# Tuning a minibinder against SufU

The target is the zinc-dependent sulfurtransferase SufU, and the starting design is a helical minibinder of 67 residues. Structures and binding effects throughout are computed, not measured.

Target sequence: MDLSDIYTELIMEHNSSSRNKRHIDRPNMVLKGRNPSCGDEIEIELKVEDNVVKDAAFTGVGCAISQASTSMMIDLIKEKPVSEVEDLINTFLGMIKREITDDEKLEVLDEAAALKNISNMPARVKCAVLSWHTLDDGLKDKE

Starting binder: NLKEEILAALEKVVKGEITDEEFVEVYRQQVEKYGDKEMVKNAFLVYMDLHLPHDQYRRLDKLVKAQ

Backbone model:
């Protein structure tokens, strides 16, 4: 069991950091997601202006995988146009479903690509995708 | 080192060679040894999430967080 790989280290770093686990000032979108099977309850706060995610953060409780996945997503989407965020969500979800396997296509996910192998842990897949689905649903409802 | 201690304890508790309470005692001993509760707790919670069957993870997660 090799726990020194980049995957484990990224999950550990994102769980120890409070950088993305905070409230933002005057969010204009607040999105809530729950996964009872893992005990995950997250809230994503966004400030979307001129079709760009100007700021993002999250709060809540959950397992180490859901917390790290959410933190990685926050890093990825900040300062991005909403259309690009939607493409990133589709790429991430495609990766988890094993529909997108080409490492070059997954490079746009940056750190979040490290979660590729979570599909080998079926009981944890819901933990990994919760925030991405929560964001996807929230962005589609705003349209 | 901390990683090796966590992995060894995880292997034993999954196999039933130690109890949940004995696993939590290993956690407490590592907190005392390293003197940094937050660092040790984070490491345990991460390795537990990545390596335990789901029901056992949920049970041990509650016990470790209660310490």
């Amino acid at each position: 069991m090799d726990l020194s790989d980049i995957y484990t280290e990224l999950i550990m770093e994102h769980n120890s950091s409070s950088r993305n686990k905070r409230h933002i000032d005057r969010p204009n979108m607040v999105l809530k997601g729950r996964n009872p099977s893992c005990g995950d309850e997250i809230e994503i706060e966004l400030k979307v202006e001129d079709n760009v995610v100007k700021d993002a953060a999250f709060t809540g409780v959950g397992c180490a995988i859901s917390q790290a996945s959410t933190s990685m997503m926050i890093d990825l989407i900040k300062e991005k146009p909403v259309s690009e965020v939607e493409d990133l969500i589709n790429t991430f979800l495609g990766m988890i479903k094993r529909e997108i396997t080409d490492d070059e296509k997954l490079e746009v996910l940056d750190e979040a690509a490290a979660l590729k192998n979570i599909s080998n842990m079926p009981a944890r897949v819901k933990c990994a995708v919760l925030s991405w689905h929560t964001l996807d649903d929230g962005l589609k409802d705003k349209e | 080192n901390l990683k090796e201690e966590i992995l060894a304890a995880l292997e034993k508790v999954v196999k039933g060679e130690i109890t949940d309470e004995e696993f939590v005692e290993v956690y407490r001993q590592q907190v005392e040894k390293y003197g940094d509760k937050e660092m040790v707790k984070n490491a345990f919670l991460v390795y537990m999430d990545l390596h335990l069957p789901h029901d056992q993870y949920r049970r041990l997660d509650k016990l470790v967080k209660a310490q």

The starting design has no reliably predicted position on SufU, so none of its contacts can be assigned. Each mutant is compared with the parent sequence, meaning the best design so far. Replacements are always in the binder.

## 1. L45A + L50I + Y57L

L45 and L50 lie in the binder's third helix and Y57 in its fourth, all without known partners. The mutant is expected to be a weaker binder and is dropped. Its placement is also uncertain, leaving no contacts to explain the decline.

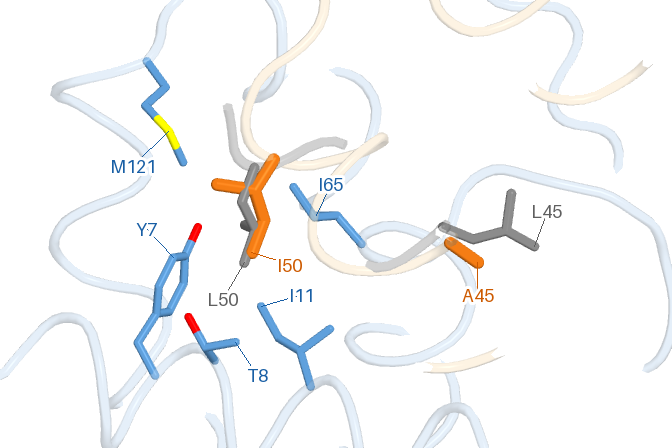
Binder replacements L50I and L45A near target Y7, T8, I11, I65 and M121, with old side chains gray, new ones orange and target residues blue. Only one of the repeated predictions is pictured each time, with dashes for its possible hydrogen bonds; the text follows the consensus of the predictions, so the two can differ.

## 2. A43R + D49S

Both residues belong to helix 3, and neither has an established contact. This pair is expected to give a stronger binder and is carried forward.

A defined interface emerges. R43 forms a salt bridge with target E9 and lies against target M12, while S49 rests on target I65. Arginine offers reach and charge, and serine may spare the cost of burying an acid beside a hydrophobic residue. Either or both could be responsible.

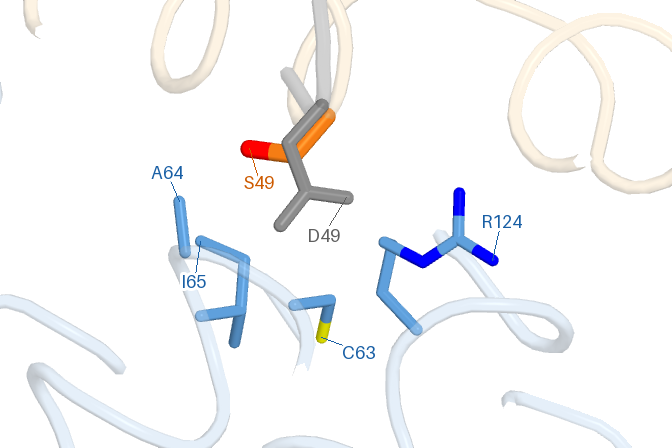
D49S beside target C63, A64, I65 and R124.

## 3. N42Q + R43L

In helix 3, N42 hydrogen bonds to N15 and the M12 backbone of the target, while R43 engages target E9 and M12. A much weaker binder is expected, and the parent sequence stays.

The binding position becomes uncertain. Glutamine may overshoot asparagine's partners, and leucine cannot form a salt bridge, but their effects are not separated here.

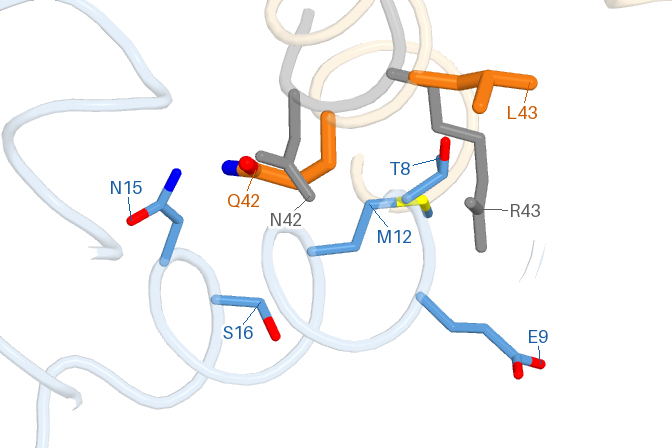
N42Q and R43L near target T8, E9, M12, N15 and S16.

## 4. H54N

H54, in helix 4, lies against target loop residues S37 and C38 and hydrogen bonds to the S37 backbone and to target R124. With asparagine, the design is expected to be a stronger binder, so H54N joins the parent sequence.

N54 retains only the bond to R124, so added contacts do not explain the gain. A compact amide may simply meet the arginine more comfortably than a ring does.

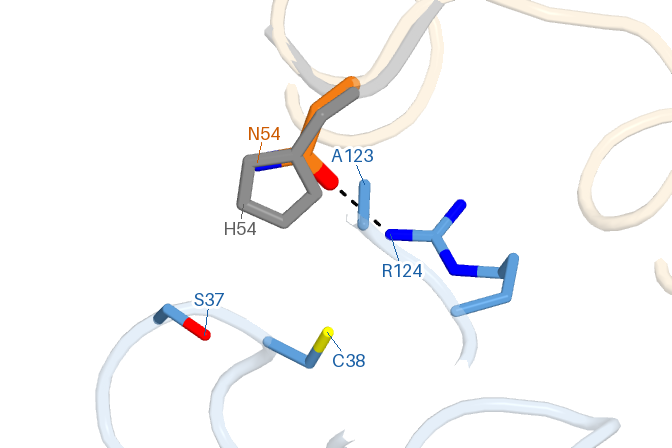
H54N among target S37, C38, A123 and R124.

## 5. Y57R + K65I

Also in helix 4, Y57 leans on target C63 and R124, and K65 hydrogen bonds to the backbone of target G62. The mutant is expected to be a far weaker binder and is discarded.

It has no dependable placement. The new arginine could repel target R124, and isoleucine has no side-chain donor for the target's G62.

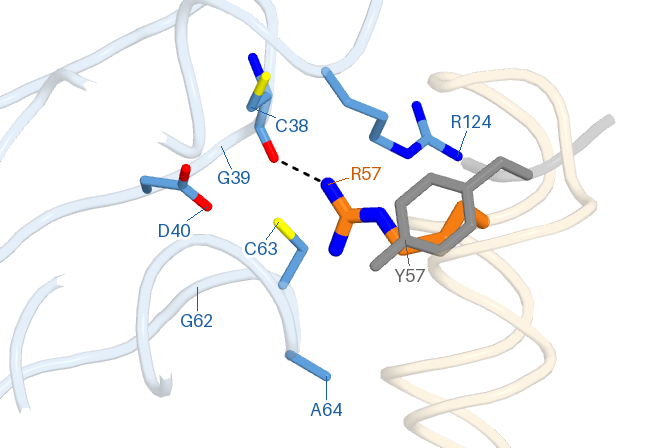
Y57R near target C38, G62, C63, A64 and R124.

## 6. N42V + V46Q + Y57E

N42 bonds to target M12 and N15 and touches S16. One turn along, V46 nestles against target I11, M12 and N15, while Y57 meets target C63 and R124. Together the replacements are expected to make a much weaker binder, and none is kept.

The prediction loses its defined interface. Valine removes hydrogen bonding where the target offers it, and glutamine brings polarity to a largely greasy patch. Any attraction between E57 and target R124 appears insufficient to compensate.

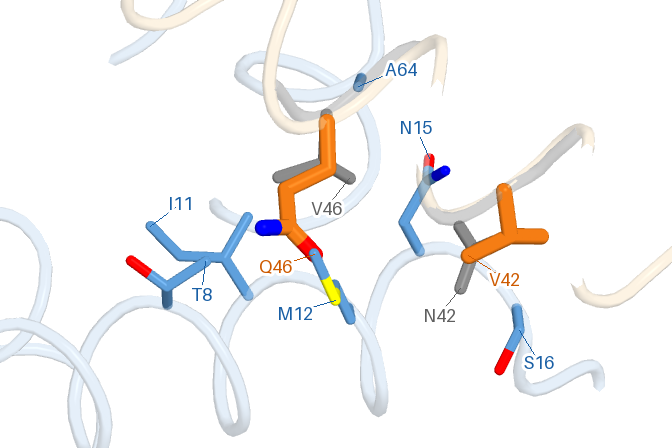
V46Q and N42V, laid onto the parent's pose, near target I11, M12, N15, S16 and A64.

## 7. V46Q + L50F

V46 sits against target I11, M12 and N15, and L50, a turn further along helix 3, against target I65 and M121. The expectation is a far weaker binder, leaving the parent sequence unchanged.

No trustworthy docking remains. Both new side chains are larger and may crowd this hydrophobic surface. V46Q has now appeared in two poor mutants, though never alone.

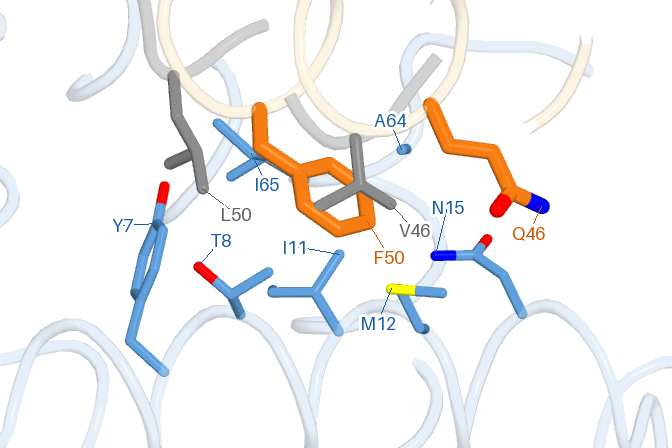
L50F and V46Q near target Y7, I11, M12, N15 and I65.

## 8. K3N + R43K

K3, in helix 1, forms a salt bridge with target D5, while R43 pairs with target E9 and covers M12. This mutant is expected to be a much weaker binder and is set aside.

Its position on SufU is unresolved. Asparagine gives up the charge facing D5. Lysine stays positive but lacks arginine's broad, flat tip, so charge alone may not suffice at 43, although K3N could account for the whole loss.

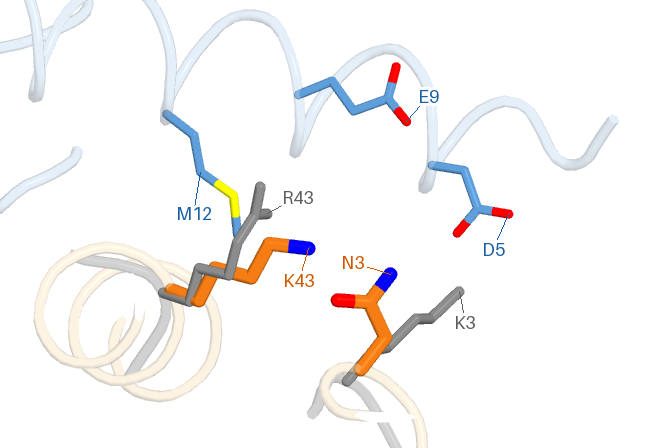
R43K and K3N with target D5, E9 and M12.

## 9. Y47V

Y47 extends from helix 3 onto T8 and M12 of the target's first helix. Valine here is expected to produce a far weaker binder, so tyrosine stays.

This replacement alone leaves the complex without a settled arrangement. Valine is probably too short to cover the same surface, and its branched shape is less favorable in a helix.

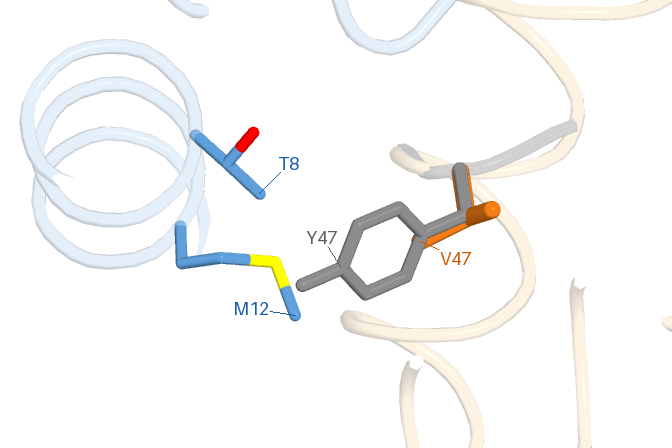
Y47V facing target T8 and M12.

## 10. L45T + Y47F + L50V

Along helix 3, L45 grazes target A64, Y47 covers target T8 and M12, and L50 meets target I65 and M121. A much weaker binder is again expected, and the mutant is dropped.

No reliable interface is predicted. Phenylalanine keeps the ring but loses the hydroxyl, while threonine and valine shorten two leucines and may destabilize the helix. The result cannot show whether the hydroxyl itself matters.

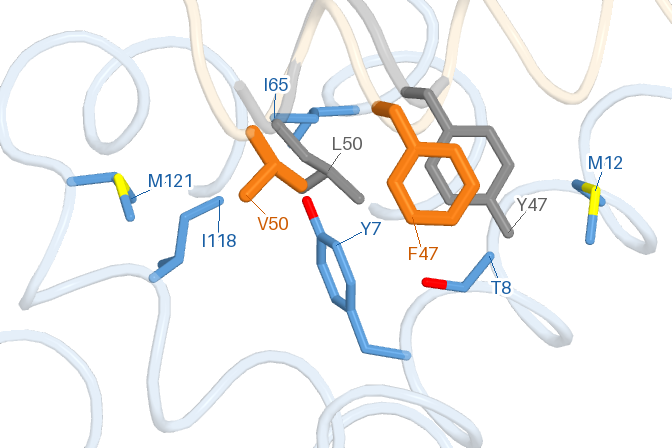
L50V and Y47F near target Y7, T8, M12, I65 and M121.

## 11. N42M + L50V

N42 supplies hydrogen bonds to target M12 and N15, and L50 supplies hydrophobic contact with target I65 and M121. The combination is expected to be a far weaker binder and goes no further.

Its placement is uncertain. Methionine cannot reproduce the amide's bonds, and valine may fall short of leucine's partners, potentially loosening helix 3 at both points.

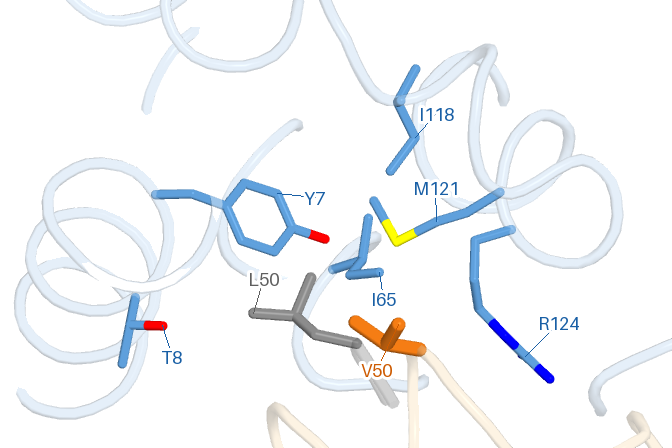
L50V near target Y7, T8, I65, I118 and M121.

## 12. K15A + H51N + Y57L

K15 in helix 1 and H51 in helix 3 have no consistent partners, whereas Y57 rests on target C63 and R124. This mutant is expected to be a much stronger binder, and all three replacements enter the parent sequence.

A15 stays clear of the target, N51 brushes target M1, and L57 only skims target C38, C63 and R124. Elsewhere, S49 gains a hydrogen bond to the target's A64 backbone, and N54 settles against target S37. Smaller side chains may let these neighbors seat better, but no single replacement can be credited. Y57L was also part of the weaker mutant 1, with different companions and a different parent.

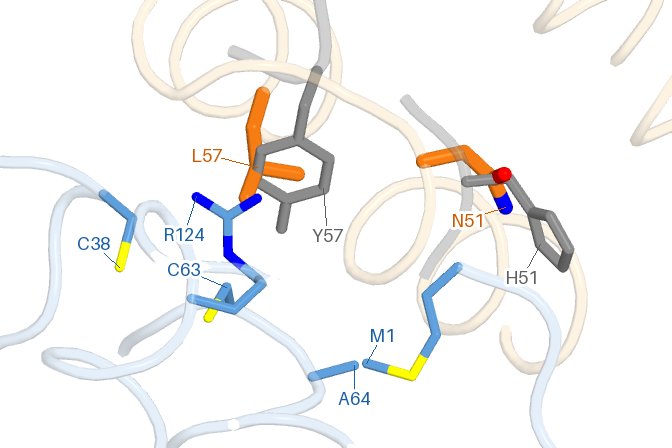
Y57L and H51N near target M1, C38, C63, A64 and R124.

## 13. N54M

N54 touches target S37 and hydrogen bonds to target R124. The methionine version is expected to be a far weaker binder, so asparagine remains.

The binder no longer docks convincingly. Histidine and asparagine both bond to R124, while methionine is a poor hydrogen-bond partner, suggesting that this site wants a polar group, preferably a compact one.

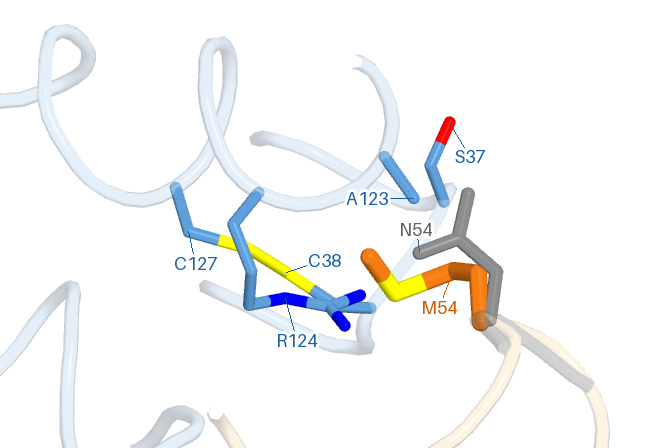
N54M, laid onto the parent's pose, near target S37, C38, A123, R124 and C127.

## 14. N51M + K65P

N51 makes glancing contact with target M1, and K65 bonds to the backbone of target G62. The mutant is expected to be a weaker binder and is not adopted.

Neither new residue holds a lasting contact. Proline removes the donor for G62 and may fray the end of helix 4, a plausible cause, although M51 could contribute.

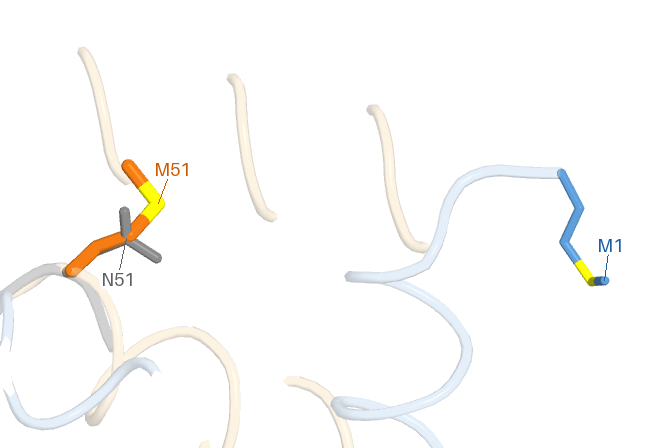
N51M beside target M1.

## 15. N42T + N51F

N42 bonds to target M12 and N15 and lies against S16, while N51 just reaches target M1. A weaker binder is expected, so the parent sequence stands.

F51 gains contact with target M1 and L3, but T42 merely touches target M12, without the hydrogen bonds. The salt bridge from binder K3 to target D5 also disappears. The added hydrophobic contact apparently does not repay these polar losses.

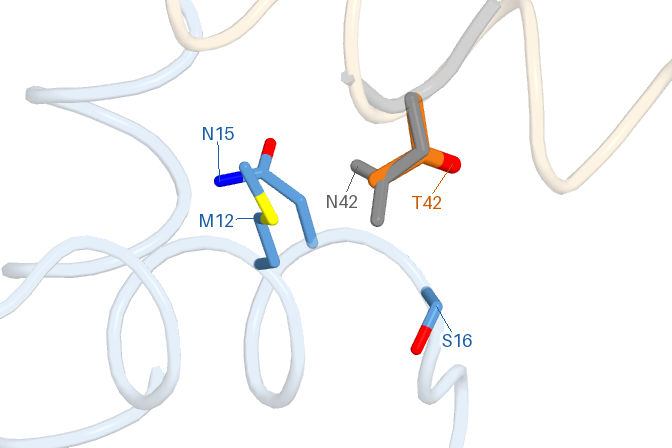
N42T near target M12, N15 and S16.

## 16. R43L

In the current parent sequence, R43 lies against target M12 and no longer shows its salt bridge to E9. Leucine is expected to make a much weaker binder, and arginine is retained.

L43 still touches M12, but binder N42 loses its bonds to target M12 and N15, and binder V46 parts from N15. Arginine may therefore help hold this stretch of helix in place, which hydrophobic contact alone does not achieve.

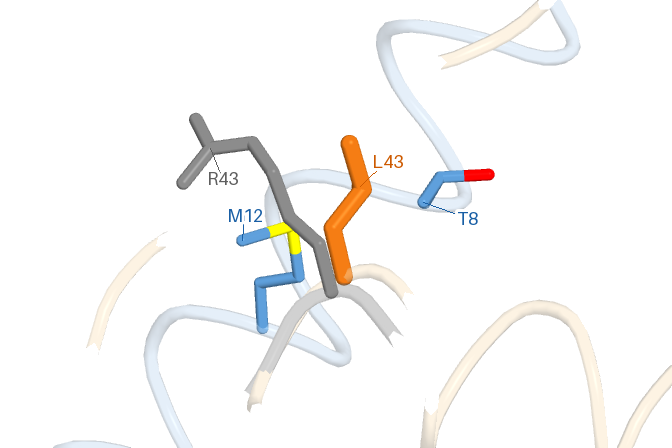
R43L beside target T8 and M12.

## What SufU wants from a binder

The best design is mutant 12, which carries K15A + A43R + D49S + H51N + H54N + Y57L. It has a confidently modelled interface and is expected to be a much stronger binder than the starting design.

Final binder: NLKEEILAALEKVVAGEITDEEFVEVYRQQVEKYGDKEMVKNRFLVYMSLNLPNDQLRRLDKLVKAQ

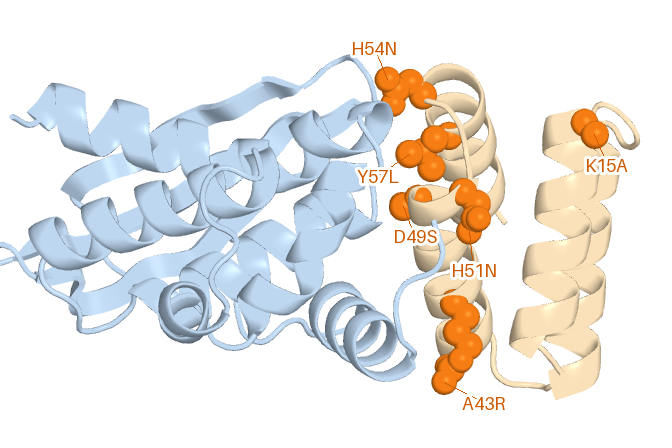
The whole final complex, with SufU pale blue, the binder pale orange and side chains that differ from the start as orange spheres.

The predictions favor a third helix laid against the target's first, with a short amide at 42 for target M12 and N15, arginine at 43 over M12, and a large ring at 47 across T8 and M12. Valine at 46 and leucine at 50 supply hydrophobic contact, L50 now meeting target L3 and I65. Serine at 49 bonds to the target's A64 backbone.

Around target R124, the predictions favor a compact polar residue at 54, supported by backbone hydrogen bonds from binder S49 and L52. At the edges, binder K3 pairs with target D5, while binder R58 and K65 bond to the backbones of target S37 and G62.

The clearest things to avoid, each tested alone, are leucine at 43, valine at 47 and methionine at 54. Replacing N42, making 46 polar, reshaping L50, putting a charge at 57 and removing K3 or K65 are also disfavored, but only on evidence from combined replacements.